# Reshaping a Nanobody Loop Against a Bacillales Transglycosylase

Target, a transglycosylase from Bacillales (possibly one domain of it): MKTTCDAGCKKVFTITKFKTKKVKSGIEKTFFRCTHCKYEYVAYYSSAETLKLQKEMRQLHAKMRTGDINNLLKEEALLKAKVKQSMDDARRIAEG

Starting binder, a nanobody: QVQLVESGGGSVQAGGSLRLSCAASGSIFFINDMGWYRQAPGKQRELVAAITDGGTTNYADFVKGRFTISRDNAKNTVYLQMNSLKPEDTAVYYCKATESIPHRGGFLFNYWGQGTQVTVSS

Predicted complex (target, then binder):
Amino acid sequence: MKTTCDAGCKKVFTITKFKTKKVKSGIEKTFFRCTHCKYEYVAYYSSAETLKLQKEMRQLHAKMRTGDINNLLKEEALLKAKVKQSMDDARRIAEG
Amino acid sequence: QVQLVESGGGSVQAGGSLRLSCAASGSIFFINDMGWYRQAPGKQRELVAAITDGGTTNYADFVKGRFTISRDNAKNTVYLQMNSLKPEDTAVYYCKATESIPHRGGFLFNYWGQGTQVTVSS
Repeated sequence: MKTTCDAGCKKVFTITKFKTKKVKSGIEKTFFRCTHCKYEYVAYYSSAETLKLQKEMRQLHAKMRTGDINNLLKEEALLKAKVKQSMDDARRIAEG
Repeated sequence: QVQLVESGGGSVQAGGSLRLSCAASGSIFFINDMGWYRQAPGKQRELVAAITDGGTTNYADFVKGRFTISRDNAKNTVYLQMNSLKPEDTAVYYCKATESIPHRGGFLFNYWGQGTQVTVSS
């Protein structure tokens, strides 16, 4: 995917790989860098709870592909909110 | 947070054409797929067409070359050109976008628009 390095050099670059590293006990960040100036862009923070919820989301999406999408849309929306809250909680810990 | 806004629905006579648009906004760095689903009364929501960020398309069998999906990545907008419309195409059409990171432990979020009504009269 191509994007512009808005926070750094302003050049267009291609996002080709992500890295994950531990930033605090139980908290990781997943990020990529501008290929020109190496400015770091954090895509999200994660905790053990985040990983658990992401697994649940993958399972839900598998059910939606093979089953009744209509009956699962509310569950999908609720689970998405939980995943996003866990990422924000992890971010706050990482930044605090 | 990704928000999807559909437009272009309406009423037409059989054989007519409509063009649907869906603009994505918000935190949209990693929208991999965009597409259209539809739902007629009493039926399940079904895929109509999808397109990747690289431009690879997928169409439901019932489309039979009548619809064309396209995408403007600079505007994060997907379009559905619908030609040779039939009464059977009457449905609410929903935009879907998939935000995902191709990385171990990444995420996948589906975003759905509010829907736009398409009505095809005989």

Binder residues are numbered sequentially along the chain shown, not by an antibody scheme. Structures and binding effects alike are computed predictions here, not laboratory measurements.

## The site

The target offers two kinds of surface. One is a mostly greasy patch around Met1, Phe18, Phe32, Ala43 and Tyr44. The other is helical and mixes nonpolar residues such as Leu73, Val83 and Met87 with polar or charged ones such as Gln54, Arg58, His61, Glu76, Lys80 and Lys84.

In the starting model, the binder's first loop (CDR1) placed Phe30 on the greasy patch. Its long third loop (CDR3) did most of the remaining work: Ile101, Pro102 and His103 near Phe18, Phe107 and Phe109 along the helices, and Asn110 hydrogen-bonded to His61 and Glu76. In each round below, one or two edits were made to the best design so far, called the reference.

## Round 1: leucine in place of Phe109

Phe109 sat in CDR3 and packed against the target's Lys80, Val83, Lys84 and Met87. The edit exchanged its aromatic ring for a smaller, still greasy side chain.

Against the target, the leucine form was predicted to perform far worse than the reference, which stayed unchanged. Leu109 kept only Lys80 and Lys84. Elsewhere, Phe30 lost Phe32 and Ala43, and Ile101 lost Phe18, while Phe29 gained Ala43. With Phe107 still beside it, the smaller side chain probably covered too little of the helix.

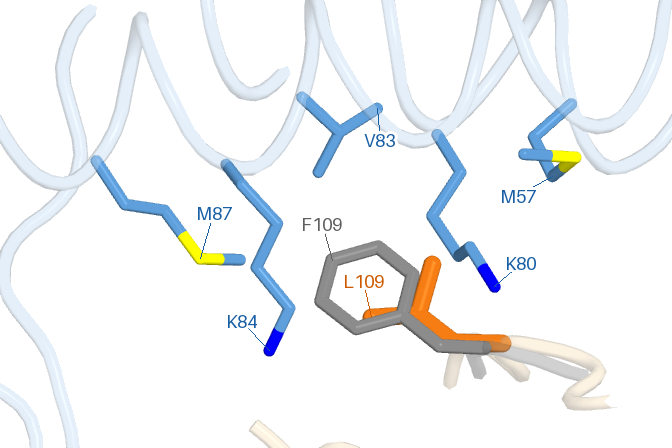
Leucine in place of Phe109, with the old side chain in gray, the new one in orange, and target residues Met57, Lys80, Val83, Lys84 and Met87 in blue. These views use one predicted model apiece and draw its polar contacts as dashes; the text follows the consensus of the predictions, so the two can differ.

## Round 2: threonine in place of Gly106

Gly106, near the tip of CDR3, only grazed the target's Tyr44, Gln54 and Arg58. Threonine added a branched side chain with a hydroxyl group.

It seemed, on the model's prediction, that the threonine variant would bind the target less strongly than the reference, so the reference was kept. Thr106 made no lasting contact. Phe30 lost Met1, Phe18 and Phe32, only partly offset by Phe29 reaching Phe18 and Ala43 and by a backbone hydrogen bond from Lys43 to Asn70. The added bulk may have disturbed the fit without earning a contact of its own.

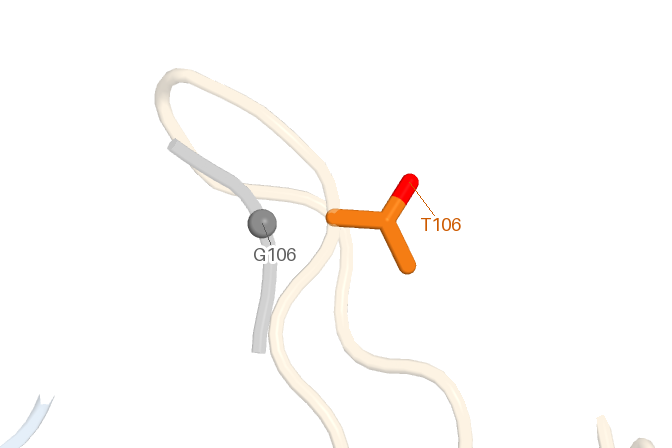
Threonine in place of Gly106, with the old binder laid onto the new pose and no target residue close enough to be drawn.

## Round 3: tyrosine in place of Ile101, aspartate in place of Gly106

Ile101 packed on the target's Phe18 and Tyr44, while Gly106 again did little more than graze its neighbors. The edits put a larger aromatic residue at the first position and a negative charge at the second, near Arg58.

Think of the pair as a predicted downgrade to binding; the reference did not change. Asp106 did form a salt bridge with Arg58, but Tyr101 kept only Tyr44. His103 lost its hydrogen bond to the backbone of Phe18 and its packing on Lys19, and Phe30 lost Phe32. The new charge pairing apparently did not repay these losses, though the two edits cannot be judged separately.

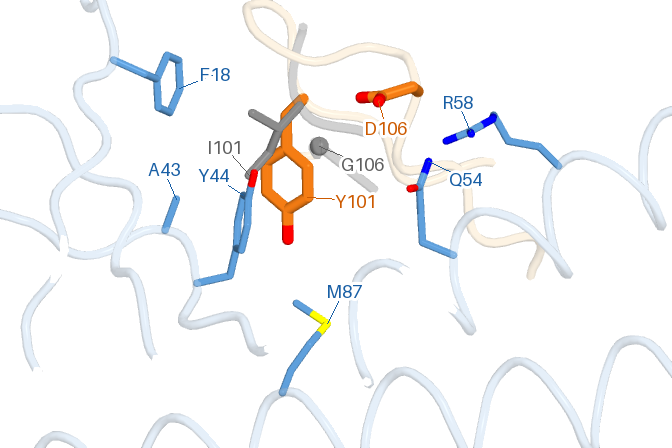
Tyrosine in place of Ile101 and aspartate in place of Gly106, shown with target residues Phe18, Ala43, Tyr44, Gln54, Arg58 and Met87.

## Round 4: leucine in place of Phe107 and of Phe109

Phe107 packed on the target's Tyr44 and Met87; Phe109 lay along Lys80, Val83, Lys84 and Met87. This round repeated the leucine at 109 and added a second at 107.

With both leucines, the binder was predicted to hold the target more firmly, and the double variant became the new reference. The whole pose shifted. Leu107 now packed on Gln54 and Leu109 on Lys80 alone, while Phe30 lost Met1, Phe18 and Phe32. In exchange, Ile28 in CDR1 settled on Ile15, Phe32 and Ala43. Since Leu109 alone had fared badly, the change at 107 seems to have made it tolerable, perhaps because two smaller side chains let the binder settle differently.

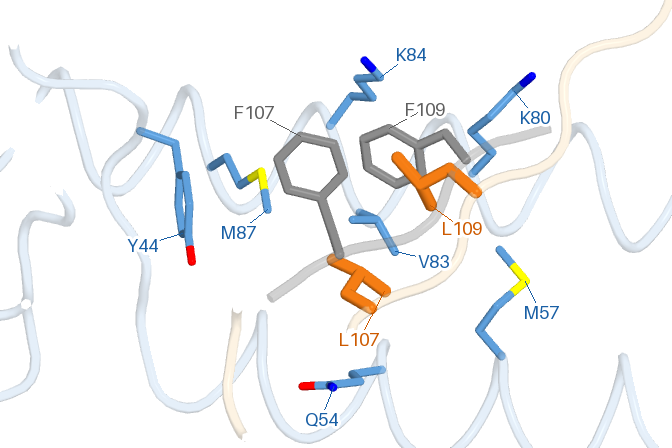
Leucine in place of both Phe107 and Phe109, shown with target residues Tyr44, Gln54, Met57, Lys80, Val83, Lys84 and Met87.

## Round 5: proline in place of Gly106, phenylalanine in place of Leu108

In the new reference, the backbone of Gly106 hydrogen-bonded to the target's Gln54 and Arg58. Leu108 hardly met Met57 and His61. The edits brought a rigid residue to 106 and an aromatic ring to 108.

Once this pair was adopted, the binder was predicted to bind the target far more loosely, and the reference stood. Pro106 kept its bond to Gln54 but lost the one to Arg58, as did the backbone of Arg104. Phe108 still made only marginal contact. There were gains: Pro102's backbone bonded to Tyr44, and His103 reached Ser46 and Leu51. Proline's stiffness may have cost the loop a good fit, but its effect cannot be separated from that of Phe108.

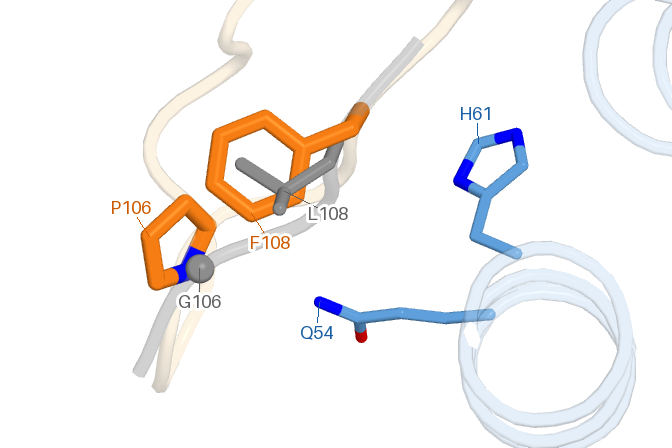
Proline in place of Gly106 and phenylalanine in place of Leu108, shown with target residues Gln54 and His61.

## Round 6: isoleucine in place of Leu107

Leu107 packed on the target's Gln54. Isoleucine has the same size and greasiness, but branches closer to the backbone.

As long as isoleucine was included, the binder was predicted to underperform the reference, which was retained. Ile107 actually touched more of the target, adding Tyr44 and Met87 to Gln54. Meanwhile Ile28 lost Ile15, Phe32 and Ala43. The local gain may have come at the expense of the CDR1 contact.

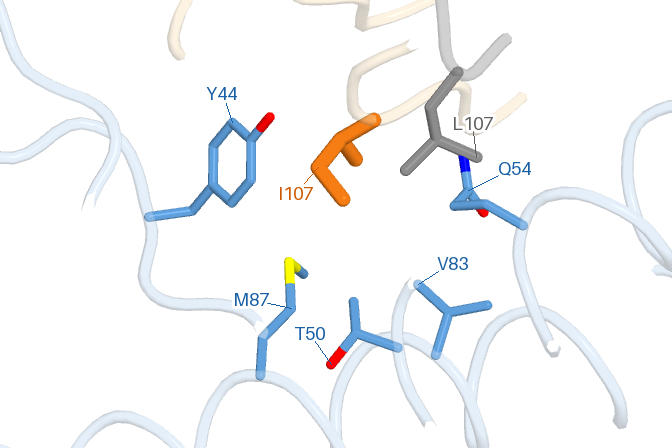
Isoleucine in place of Leu107, shown with target residues Tyr44, Thr50, Gln54, Val83 and Met87.

## Round 7: serine in place of Gly106

Gly106 contributed backbone hydrogen bonds to the target's Gln54 and Arg58. Serine added one small polar group at this position.

Against the target, the serine form was predicted to perform better than the reference, and it took over that role. Both backbone bonds survived. Nearby, Pro102 gained a backbone bond to Tyr44, and His103 gained packing on Leu51 and a side-chain hydrogen bond to Gln54. Serine is probably small enough to be accommodated while the loop keeps its grip.

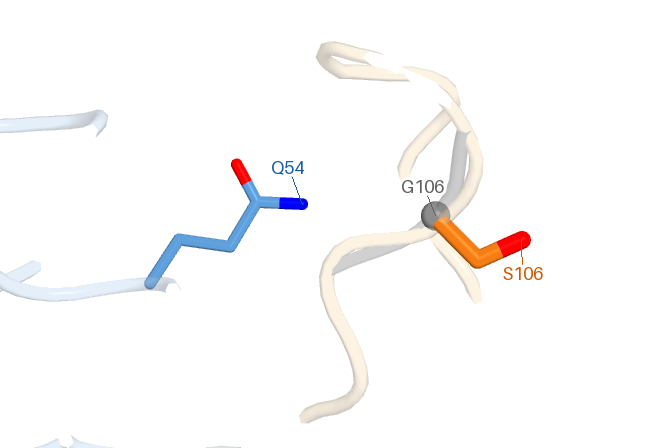
Serine in place of Gly106, shown with target residue Gln54.

## Round 8: histidine in place of Leu108

Leu108 lay at the edge of the interface, with only marginal contact to the target's Met57 and His61. Histidine exchanged a greasy side chain for a more polar ring.

It seemed, again by prediction, that the histidine variant would bind the target far less strongly than the reference, so the edit was not carried forward. His108 made the same marginal contacts, and the only listed loss was Ile28's packing on Ile15. The contacts do not account for so large a drop; a greasy residue may matter here for reasons they do not show.

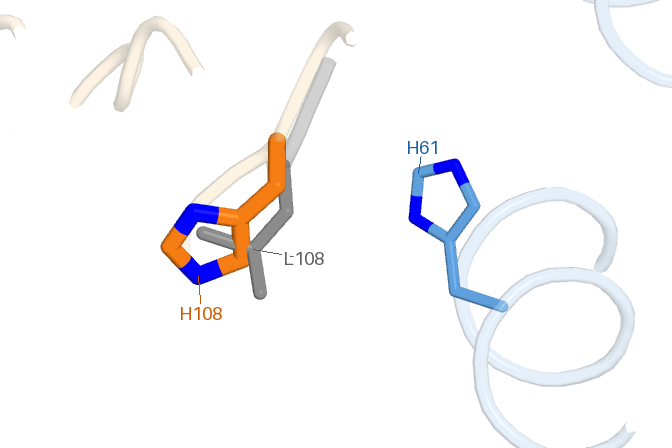
Histidine in place of Leu108, shown with target residue His61.

## Round 9: tyrosine in place of Arg104, arginine in place of Leu107

Arg104 formed a salt bridge with the target's Glu28, packed on Leu51 and hydrogen-bonded through its backbone to Arg58. Leu107 packed on Gln54. The edits removed a positive charge at one position and introduced one at the other.

Think of this pair as a large predicted downgrade to binding; the reference remained in place. Neither new side chain could be positioned reliably, so no new contacts can be described. Tyrosine cannot replace arginine's charge opposite Glu28, which may be part of the cost, but the share due to each edit is unknown.

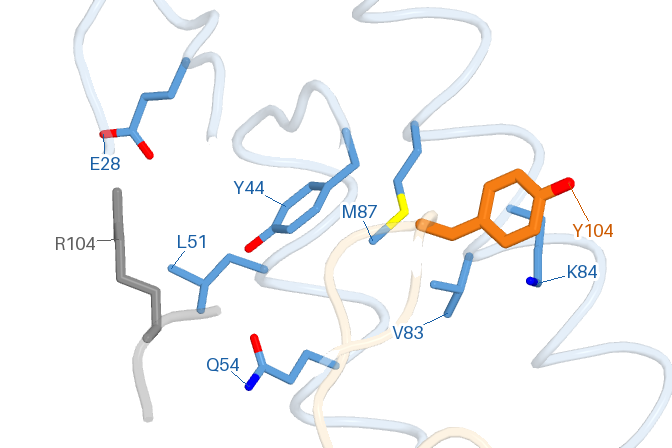
Tyrosine in place of Arg104, laid onto the earlier design's pose, with target residues Glu28, Tyr44, Leu51, Gln54, Val83, Lys84 and Met87.

## Round 10: valine in place of Leu107, glycine in place of Asn110

Leu107 rested on the target's Gln54. Asn110 used its side chain to hydrogen-bond with His61 and Glu76, packed on Glu76, and bonded to Lys80 through its backbone. Both edits shortened the side chain.

With these two edits, the binder was predicted to hold the target much less firmly, and the reference was kept. Gly110 retained only the backbone bond, Val107 moved to Arg58, and the pose shifted. Asp33 gained a salt bridge with Arg65, and Tyr37 a hydrogen bond to the backbone of Met64. Lost were Ile28's packing on Ile15, Phe29's on Tyr44 and Gln44's hydrogen bond to Asp68. Glycine has no side chain to replace asparagine's polar contacts, a likely but not isolated cause.

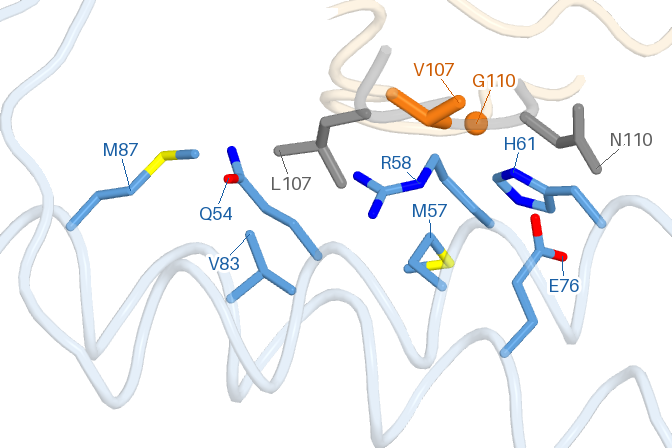
Valine in place of Leu107 and glycine in place of Asn110, shown with target residues Gln54, Met57, Arg58, His61, Glu76, Val83 and Met87.

## Round 11: arginine in place of Ser27

Ser27, in CDR1, just brushed the target's Met1. Arginine brought length and a positive charge next door to Ile28.

Once arginine was adopted, the binder was predicted to bind the target far more loosely, leaving the reference unchanged. Arg27 hydrogen-bonded to the backbone of Val42, Phe30 regained Met1, and Gly105's backbone bonded to Arg58. But Ile28 lost Ile15, Phe32 and Ala43. The large charged side chain may have displaced its greasy neighbor.

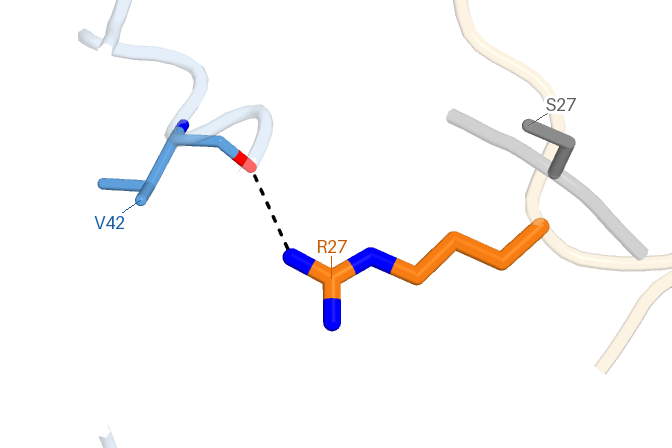
Arginine in place of Ser27, with the old binder laid onto the new pose and target residue Val42 drawn.

## Round 12: tryptophan in place of Phe29, glutamine in place of Tyr111

Phe29 packed on the target's Phe18, Ala43 and Tyr44. At the other end of the interface, Tyr111 packed on Lys80 and hydrogen-bonded to Lys84. One edit enlarged an aromatic side chain; the other removed one.

As long as both edits were included, the binder was predicted to underperform the reference by a wide margin, and neither was kept. Neither replacement had a dependable position in the model. Glutamine lacks the ring that Tyr111 laid on Lys80, which may have hurt, but the result cannot be assigned to either edit.

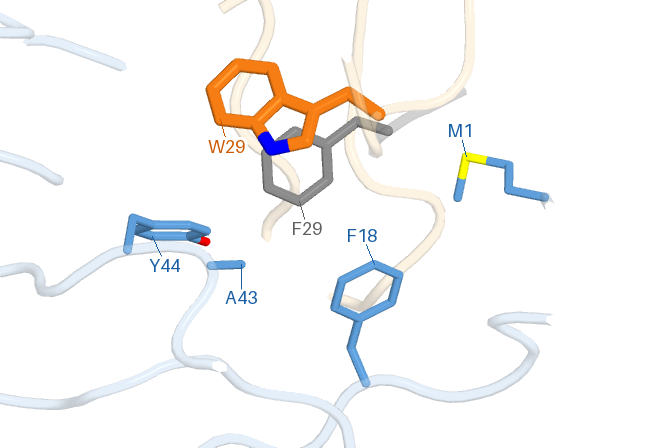
Tryptophan in place of Phe29, shown with target residues Met1, Phe18, Ala43 and Tyr44.

## Round 13: threonine in place of Ser27

Ser27 still offered the target no more than a light touch at Met1. Threonine keeps the hydroxyl group and adds a single methyl.

Against the target, the threonine form was predicted to perform far worse than the reference, which held its place. Thr27 had no lasting contact. His103 gained a hydrogen bond to Thr20, and Leu107 gained Tyr44 and Met87, yet Ile28 again lost Ile15, Phe32 and Ala43. Even a little extra bulk at 27 may unsettle Ile28, though the size of the drop is surprising for so small a change.

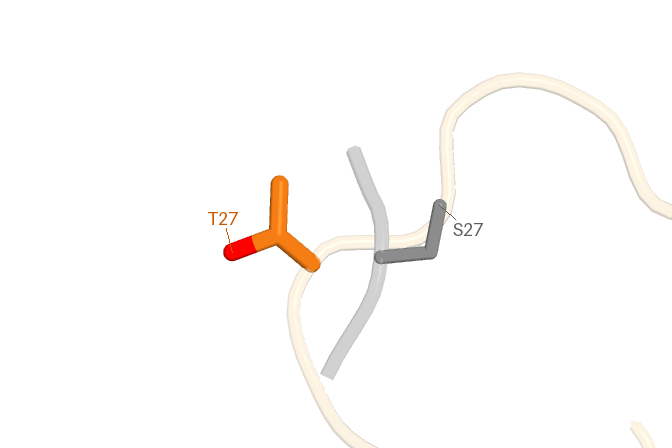
Threonine in place of Ser27, with the old binder laid onto the new pose and no target residue close enough to be drawn.

## Round 14: tryptophan in place of Leu107

Leu107 packed on the target's Gln54. Tryptophan offered a much larger aromatic surface.

It seemed, as modelled, that the tryptophan variant would bind the target far less strongly than the reference, so leucine stayed. Trp107 covered Tyr44, Gln54, Val83 and Met87. However, Ile28 lost Ile15, and His103 lost its packing on Thr50 and its backbone bond to Gln54. The bulky ring probably gained its contacts by crowding others out.

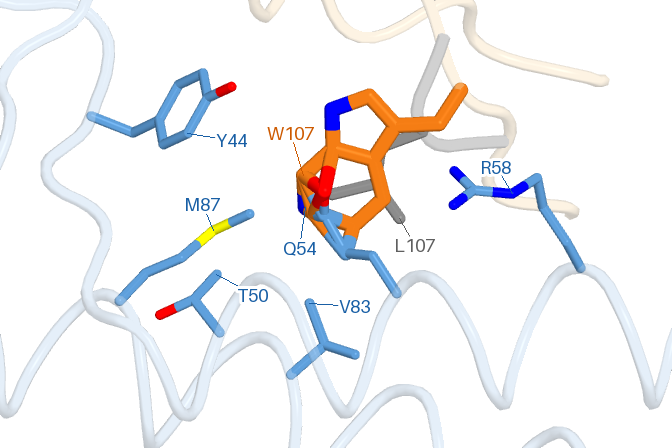
Tryptophan in place of Leu107, shown with target residues Tyr44, Thr50, Gln54, Arg58, Val83 and Met87.

## Round 15: glutamate in place of Ser106

Ser106 held the target's Gln54 and Arg58 through backbone hydrogen bonds. Glutamate was longer and carried a negative charge near positively charged Arg58.

Think of glutamate here as a large predicted downgrade to binding; serine was retained. Both backbone bonds disappeared, and Glu106 merely skimmed the same two residues, with no salt bridge to Arg58. Its greater size may have pushed the loop out of position.

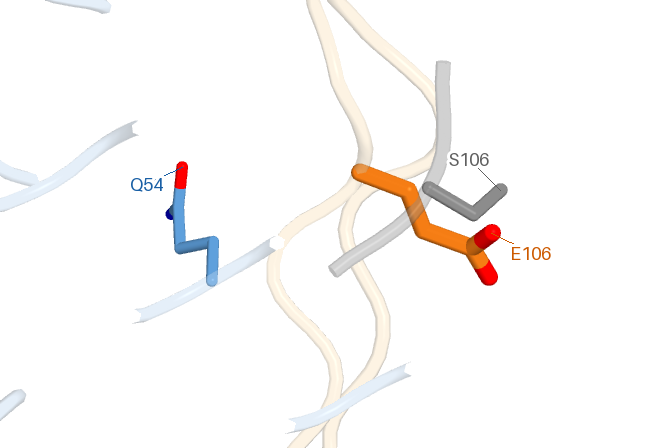
Glutamate in place of Ser106, shown with target residue Gln54.

## Round 16: glutamate in place of Leu109

Leu109 packed on the target's Lys80. Glutamate replaced that greasy contact with a negative charge.

With glutamate, the binder was predicted to hold the target much less firmly, and the reference was not replaced. The expected salt bridge with Lys80 did form, and after a shift in pose Asp33 made another with Arg65. Tyr37 also bonded to the backbone of Met64, and Arg45 packed on Ile69. Against this, Ile28 lost Ile15 and Ala43, and Phe29 lost Tyr44. The new charge pairs probably did not make up for the lost greasy packing.

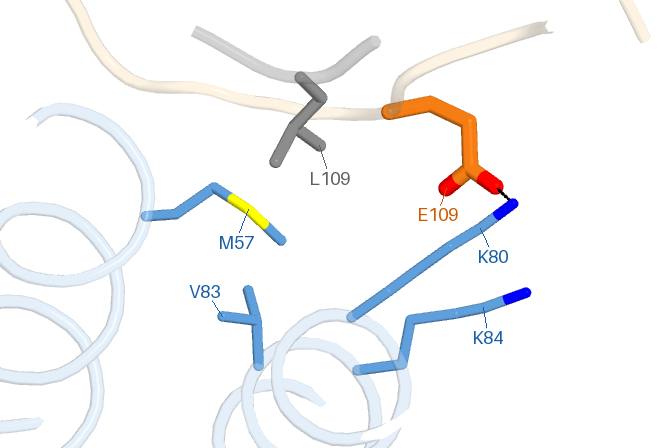
Glutamate in place of Leu109, shown with target residues Met57, Lys80, Val83 and Lys84.

## Round 17: tyrosine in place of Ser27, leucine in place of His103

Ser27 brushed the target's Met1. His103 packed on Tyr44, Thr50 and Leu51, and hydrogen-bonded to Gln54 through both backbone and side chain. The edits enlarged the first residue and made the second purely greasy.

Once both were adopted, the binder was predicted to bind the target far more loosely, and the reference stayed. Leu103 packed on Tyr44, Leu51 and Gln54 and made backbone bonds to Tyr44 and Gln54, but it had no side-chain hydrogen bond to offer. Tyr27 found no stable contact, and Ile28 lost Ile15, Phe32 and Ala43. Either change could have contributed.

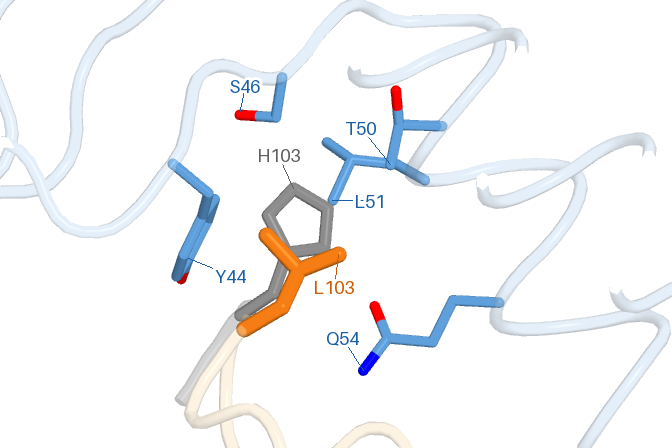
Leucine in place of His103, shown with target residues Tyr44, Ser46, Thr50, Leu51 and Gln54.

## The best design

The best design overall was the reference set in Round 7, with Ser106, Leu107 and Leu109. It was predicted to bind far better than the starting binder.

Final binder: QVQLVESGGGSVQAGGSLRLSCAASGSIFFINDMGWYRQAPGKQRELVAAITDGGTTNYADFVKGRFTISRDNAKNTVYLQMNSLKPEDTAVYYCKATESIPHRGSLLLNYWGQGTQVTVSS

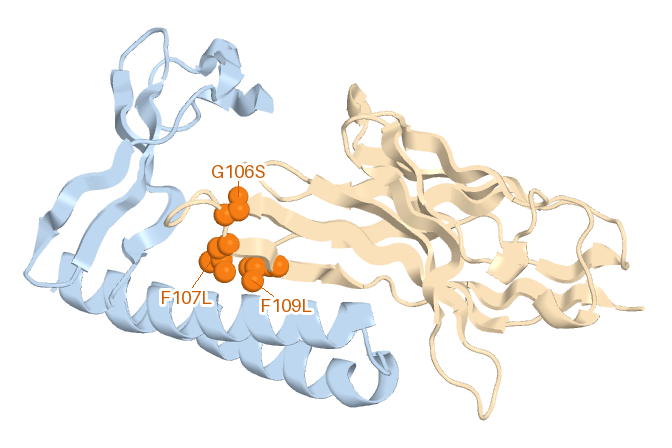
The whole final complex, with the target in pale blue, the binder in pale orange, and the side chains that differ from the start as orange spheres.

## What this target wants from a binder

The predictions favor a greasy CDR1 contact: Ile28 on Ile15, Phe32 and Ala43, beside Phe29 on Phe18, Ala43 and Tyr44. Position 27 is best left as serine; every larger replacement coincided with the loss of Ile28's packing, although tyrosine was tested only alongside another edit.

At the tip of CDR3, position 106 favors a small residue, serine over glycine, whose backbone can hold Gln54 and Arg58. Larger or rigid replacements fared worse, even when aspartate paired with Arg58. Position 107 favors leucine once 109 is also leucine; broader contact from isoleucine or tryptophan did not help. At 109, leucine depends on its partner at 107, and a salt bridge to Lys80 was no substitute for it. Leucine also looks preferable at 108, for reasons the contacts leave open.

His103, Arg104, Asn110 and Tyr111 supply polar, charged and aromatic contacts worth keeping, but they were altered only in combination with other edits, so their individual importance is unproven. Above all, the predictions warn against judging an edit by its own new contacts: a salt bridge or a wider ring can cost more elsewhere than it brings.